# Refining a minibinder against Immunity protein 53

The starting design is a 69-residue minibinder that rests two helices and their connecting loop against strands and loops of bacterial Immunity protein 53. All structures and outcomes here come from computation, and none has been measured in the laboratory.

Target sequence, possibly a single domain: MEIIKWIENWYVSQCDGDWEHSYGIIIETIDNPGWSITIDLLETSIEKLFIEYSLTELSENNWYGYSVNQGQFKAVGDPTKLFFLLNLFKKIVETNSI

Starting binder: MSIAELEAALAEVSEPLAVLRRERIPYLMGYAPPDTPEIIKNPEAFRARRRVLARERARIRRELREARQ

Structure prediction before any mutation:
């Protein structure tokens, strides 16, 4: 499944008439330069998930970091990492959803 | 300046740029130490400092290209 469609479907599955009015997804650029992704997980099936913060830094132009903590997926990466970070979120959800 | 002197100058400007990048990442992620410098926390200050260093690095890189021709 194309990653944008997968993200859309995930968001739809959280929309229950209530969740979508308090929570959501933010994708923005940051001045490193790079990407920042924040996805709320409170009141989802994986709200208790914990993944310790890590940073992978291969070069000044090849890096990313992420965590899942306190009901939030947070990730950052260099300008080439948007697709990678969204797929990382998908993998985390698929691995931790039964 | 000699090629060796330009290479040393390139290293000197490149290290502070790497430090800015590396320190900004944990701050953006919410894992920065309590003593994180204000320059990392203030977006205007961060951009201004990065711009100064990046312009200097670009100048040194141009001089190196010319010296190596």

The binder's first helix supplies most of the contacts. Its Arg21 and Arg22 meet target Glu57, Ile25 lies against target Leu55 and Trp63, and Leu28 touches target Ile30. Each variant is compared with the baseline, the best design up to that point.

## p.Met29Gln, p.Tyr31Phe and p.Arg47Lys

What happens when the first helix, the loop and the second helix each take a mutation?

Predicted binding is weaker, and the baseline stays. Binder Met29 normally nestles among target Tyr53, Tyr66, Lys74, Ala75 and Val76, while Tyr31 hydrogen-bonds to target Ser67 and Asn69, and Arg47 touches target Asp31. Polar glutamine may suit that largely nonpolar patch poorly, but the variant cannot be placed reliably and no mutation is isolated.

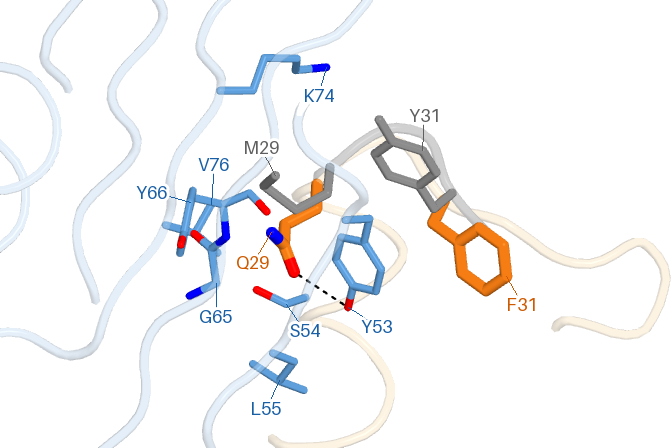
Binder p.Met29Gln and p.Tyr31Phe near target Tyr53, Tyr66 and Val76, with old side chains gray, new ones orange and target residues blue. Each close-up shows one of several predicted models, with close polar atoms joined by dashes; only those that persist from model to model count as bonds in the text.

## p.Leu28Tyr, p.Ala45Leu and p.Arg57Gln

How does the binder respond to these mutations across both helices?

Predicted affinity rises, and all three are carried forward. Binder Tyr28 keeps leucine's contact with target Ile30 and reaches Asn32, though a backbone hydrogen bond to Lys74 goes. Position 45 stays off the interface, and Gln57 gives up a salt bridge to target Glu60. Binder Arg21 also loses its bridge to target Glu57. The broader ring may help, but the credit belongs to the set.

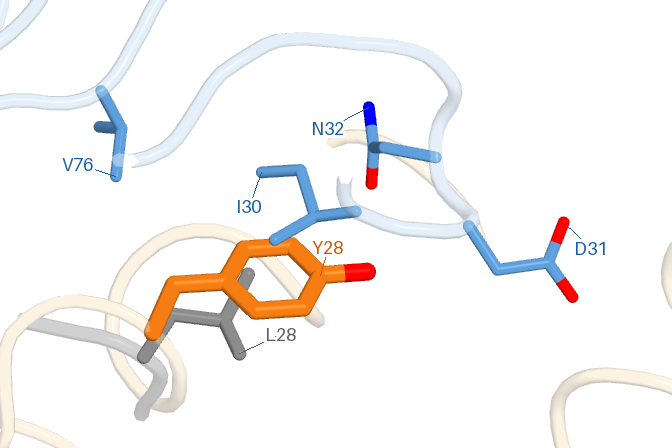
Binder p.Leu28Tyr beside target Ile30, Asp31 and Asn32.

## p.Pro26Ala

What does replacing a proline within the first helix do?

This mutation is predicted to stabilize the complex and joins the baseline. Both residues only graze target Tyr53, but binder Arg21 regains its salt bridge to target Glu57 and settles against Glu60 and Trp63. Proline interrupts helical hydrogen bonding, so alanine may let the helix sit better.

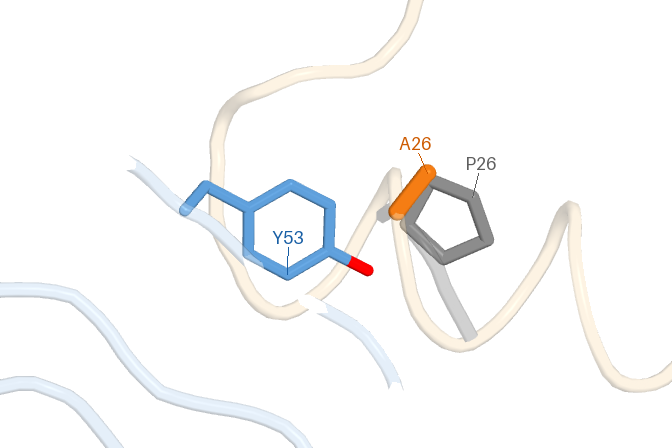
Binder p.Pro26Ala near target Tyr53.

## p.Tyr31Glu

How does an acidic residue fare in the binder's loop?

Predicted binding is about the same, so tyrosine stays. Glutamate still leans on target Tyr53 but loses the contact and hydrogen bond with Ser67, suggesting that these add little.

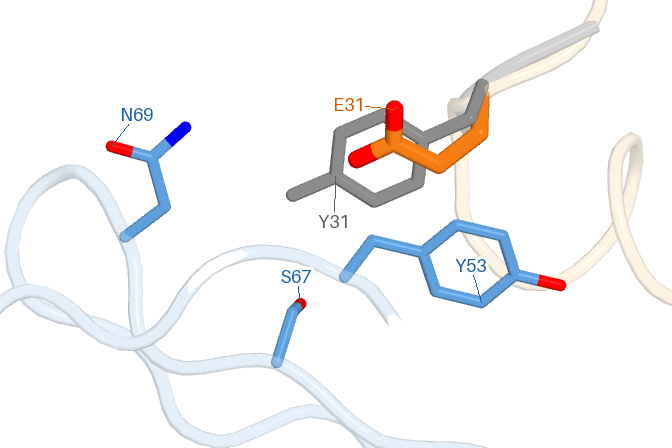
Binder p.Tyr31Glu near target Tyr53, Ser67 and Asn69.

## p.Glu38Lys

What follows from reversing a charge farther along the loop?

Predicted affinity holds level, and the baseline is unchanged. Neither side chain makes lasting contact with the target, which probably explains the indifference.

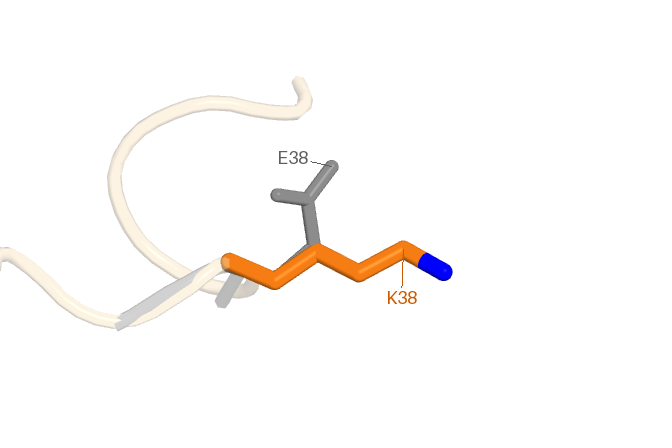
Binder p.Glu38Lys, with no target residue close enough to draw.

## p.Tyr28Ala

What is the effect of a small side chain at this first-helix position?

Predicted affinity falls sharply, and tyrosine is kept. In the current baseline, binder Tyr28 covers target Ile30 and hydrogen-bonds to Asp31. Alanine merely brushes Ile30 and Lys74, and binder Arg47 loses its contact with target Asp31. Removing the ring probably leaves a nonpolar surface poorly covered.

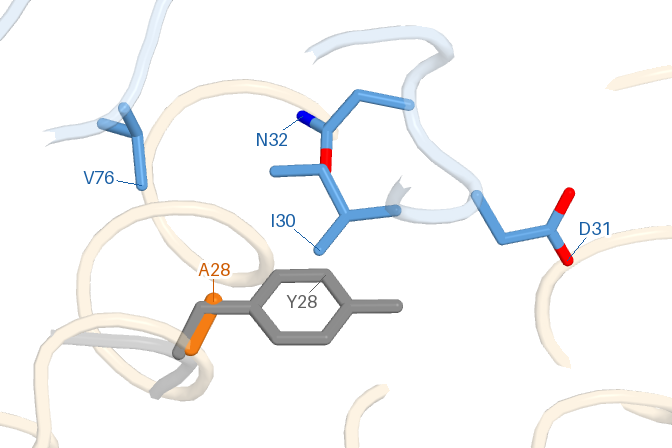
Binder p.Tyr28Ala beside target Ile30, Asp31 and Asn32.

## p.Arg21Gln

How does a neutral polar residue compare with this first-helix arginine?

The swap is predicted to weaken binding and is dropped. Gln21 still touches target Trp63, keeps the backbone hydrogen bond to Asn32 and adds a bond to the backbone of Glu60. It cannot form the salt bridge with Glu57, so this acidic area appears to prefer a positive charge.

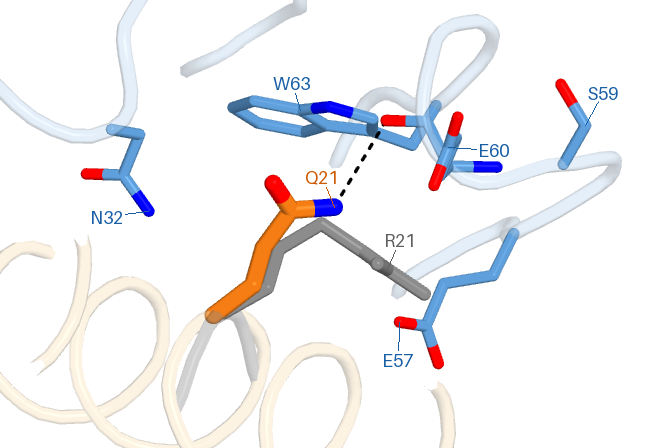
Binder p.Arg21Gln among target Asn32, Glu57, Glu60 and Trp63.

## p.Arg21Leu, p.Arg24His and p.Tyr31Met

What comes of exchanging two first-helix arginines along with the loop tyrosine?

Predicted binding is much weaker, and none is adopted. Binder Leu21 loses the salt bridge to target Glu57, and His24 loses one to Asp31, though both touch Asn32. Met31 retains only target Tyr53. Binder Tyr28 also shifts its hydrogen bonds from target Asp31 to Glu28 and Ser36. Lost charge pairing is a plausible cause, although the effects cannot be separated.

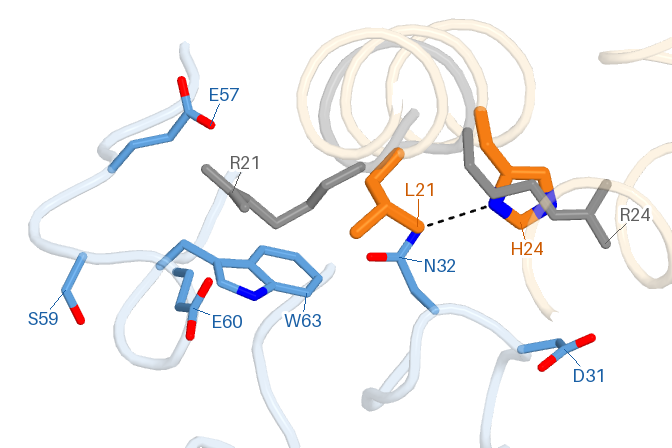
Binder p.Arg21Leu and p.Arg24His near target Asp31, Asn32 and Glu57.

## p.Tyr28Phe

What happens when this tyrosine loses only its hydroxyl?

Predicted affinity is essentially unchanged, and Tyr28 remains. Phenylalanine still covers target Ile30 but makes no hydrogen bonds to Asp31. Taken with the alanine variant, this suggests that the ring matters much more than the hydroxyl.

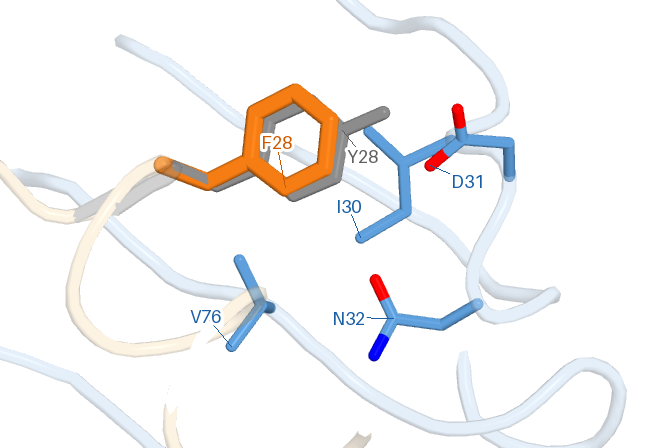
Binder p.Tyr28Phe beside target Ile30 and Asp31.

## p.Ile25Ala

How does trimming a nonpolar residue on the first helix turn out?

It is predicted to boost binding, and alanine enters the baseline. Isoleucine presses against target Leu55 and Trp63, whereas alanine only skims Asn32, Tyr53, Trp63 and Val76. Binder Tyr28 also loses its bond to the backbone of target Asp31. The contacts do not explain the gain, though alanine may relieve crowding or favor the helix.

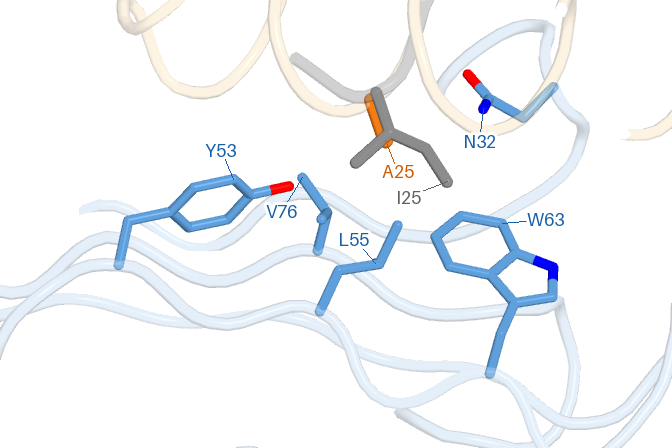
Binder p.Ile25Ala near target Leu55, Trp63 and Val76.

## p.Arg50Tyr

What does an aromatic residue do here on the second helix?

It is predicted to diminish binding, so arginine stays. Binder Arg50 only lightly touches target Asp31 and Asn32, and tyrosine gains a hydrogen bond to the Asn32 backbone. However, binder Phe46 loses target Asn32, and Arg21 loses Trp63 and its bridge to Glu57. The ring may unsettle the surrounding fit.

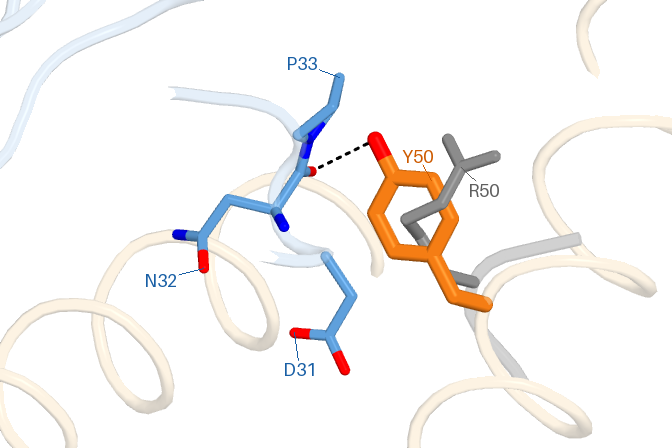
Binder p.Arg50Tyr near target Asp31, Asn32 and Pro33.

## p.Phe46Met

How does a flexible side chain compare with a ring on the second helix?

This mutation is predicted to destabilize the complex greatly and is set aside. Binder Phe46 lies against target Asp31 and Asn32, while methionine scarcely reaches Asp31. Binder Arg47 loses its salt bridge to that aspartate too. The rigid ring seems to support a wider network around this target loop.

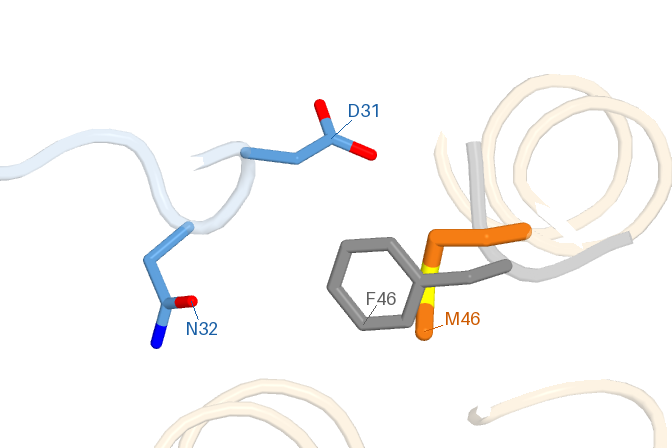
Binder p.Phe46Met beside target Asp31 and Asn32.

## p.Tyr31Glu, p.Val52Thr and p.Ala54Val

What happens when the loop glutamate returns with two second-helix mutations?

The combination is predicted to strengthen binding and becomes the baseline. Binder Glu31 again keeps target Tyr53 and loses Ser67, while positions 52 and 54 have no persistent target contact before or after. Binder Arg50 gains a hydrogen bond to the backbone of target Asn32. Glutamate alone made no difference in an earlier baseline, so the helix mutations may act indirectly, but neither is tested alone.

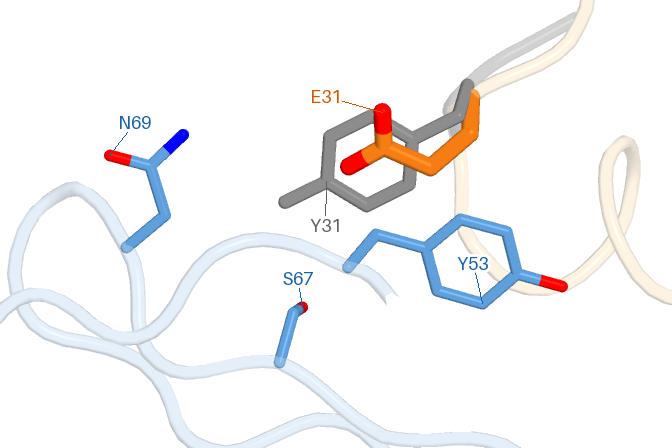
Binder p.Tyr31Glu near target Tyr53, Ser67 and Asn69.

## p.Ala4Pro

What does proline do near the start of the first helix?

Predicted binding holds steady, and the baseline does not change. Neither residue engages the target, and proline is often tolerated in a helix's opening turn.

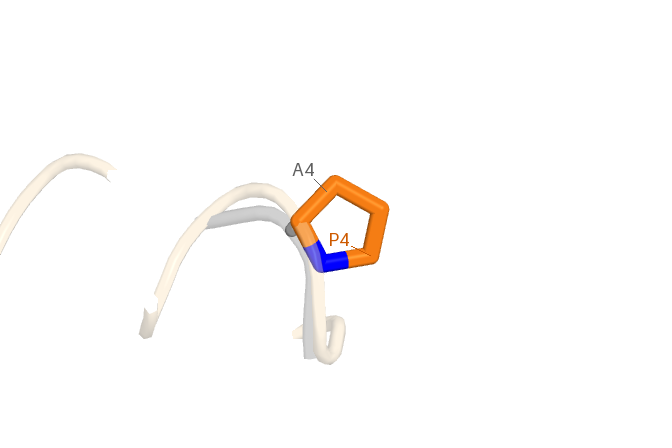
Binder p.Ala4Pro, with no target residue near enough to show.

## p.Arg21Tyr, p.Ala25Leu and p.Arg61Trp

How do three bulky, uncharged replacements across the helices fare?

Predicted affinity falls steeply, and the baseline stands. Binder Leu25 makes fuller contact than alanine, meeting target Asn32, Leu55, Trp63 and Val76. Yet Tyr21 forfeits the salt bridge to target Glu57, and Trp61 forfeits one to Glu60 and leaves the interface. Both lost charge and crowding could contribute.

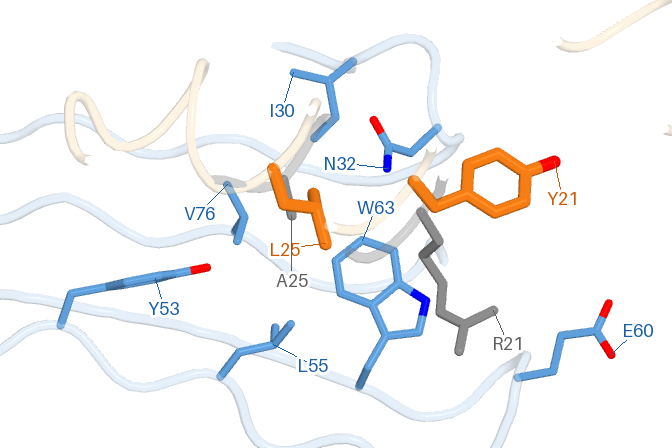
Binder p.Ala25Leu and p.Arg21Tyr near target Asn32, Leu55 and Trp63.

## p.Arg22Met

What results from putting a long, uncharged side chain at this first-helix position?

Predicted binding is weaker, so Arg22 is retained. Methionine preserves the contact with target Leu55 but loses both the contact and the salt bridge with Glu57. Arginine probably suits this spot because it combines a nonpolar stem with a charged tip.

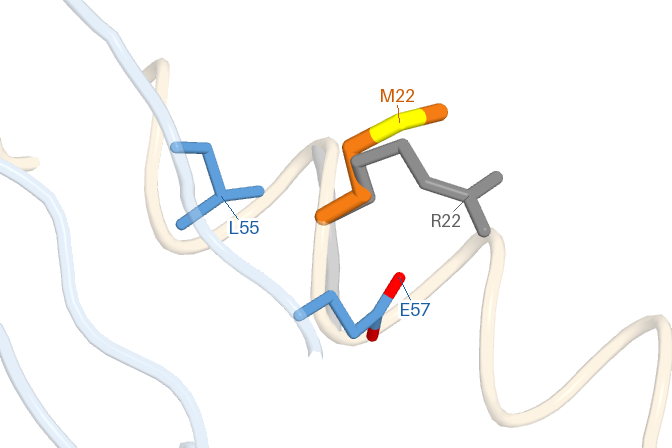
Binder p.Arg22Met beside target Leu55 and Glu57.

## p.Asn42Asp

What does adding a negative charge at this loop position do?

Predicted affinity stays about where it is, and asparagine remains. Neither residue holds on to the target, consistent with the lack of effect.

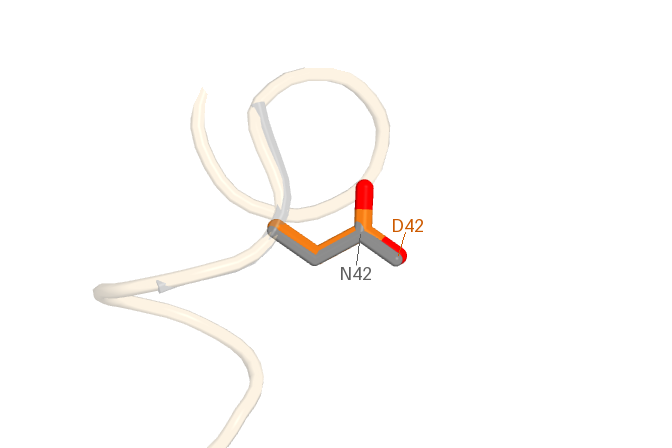
Binder p.Asn42Asp, with no target residue within drawing range.

## p.Arg21Met, p.Glu31Ile and p.Arg50Phe

What happens when charged residues in both helices and the loop become nonpolar?

The set is predicted to weaken binding severely and is not kept. Binder Met21 retains its backbone bond to target Asn32 but loses Glu57, Glu60 and Trp63. Ile31 still touches target Tyr53. Phe50 loses arginine's hydrogen bond to the target Asn32 backbone, and binder Phe46 slips off that residue. This echoes the single mutations at positions 21 and 50, without revealing each one's share.

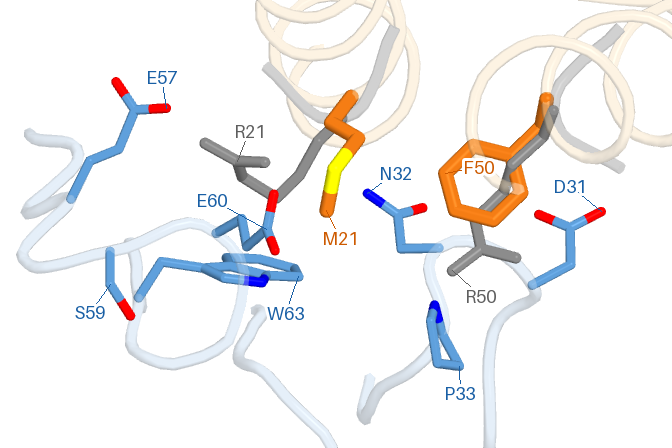
Binder p.Arg21Met and p.Arg50Phe near target Asn32, Glu57 and Trp63.

## The final design and the target's preferences

The best design overall carries p.Ile25Ala, p.Pro26Ala, p.Leu28Tyr, p.Tyr31Glu, p.Ala45Leu, p.Val52Thr, p.Ala54Val and p.Arg57Gln. Its predicted binding is much stronger than the starting design's, and its interface is modelled with confidence.

Final binder: MSIAELEAALAEVSEPLAVLRRERAAYYMGEAPPDTPEIIKNPELFRARRRTLVREQARIRRELREARQ

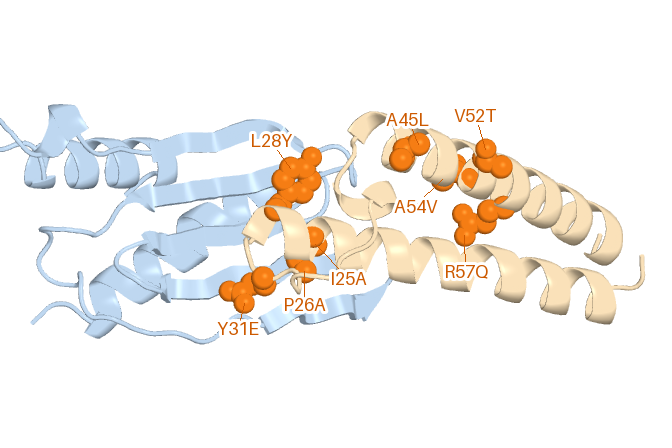
The whole final complex, with the target pale blue, the binder pale orange and side chains that differ from the start shown as orange spheres.

The predictions favor aromatic rings at two binder positions: tyrosine or phenylalanine at 28, over target Ile30, and phenylalanine at 46, against target Asp31 and Asn32. They also favor arginines at 21 and 22, facing target Glu57, and arginine over tyrosine at 50, beside target Asn32. Binder Arg24 and Arg47 pair with target Asp31, Arg61 pairs with Glu60, and Met29 occupies the patch around Tyr53 and Val76, though these four are only ever changed alongside other residues.

Alanine is preferred at binder positions 25 and 26, while 31 accepts tyrosine or glutamate, and the mutations tried at 4, 38 and 42 matter little. The predictions argue against removing either key ring, neutralizing the arginines that face target Glu57, or assuming that a larger side chain at 25 helps simply because it touches more of the target.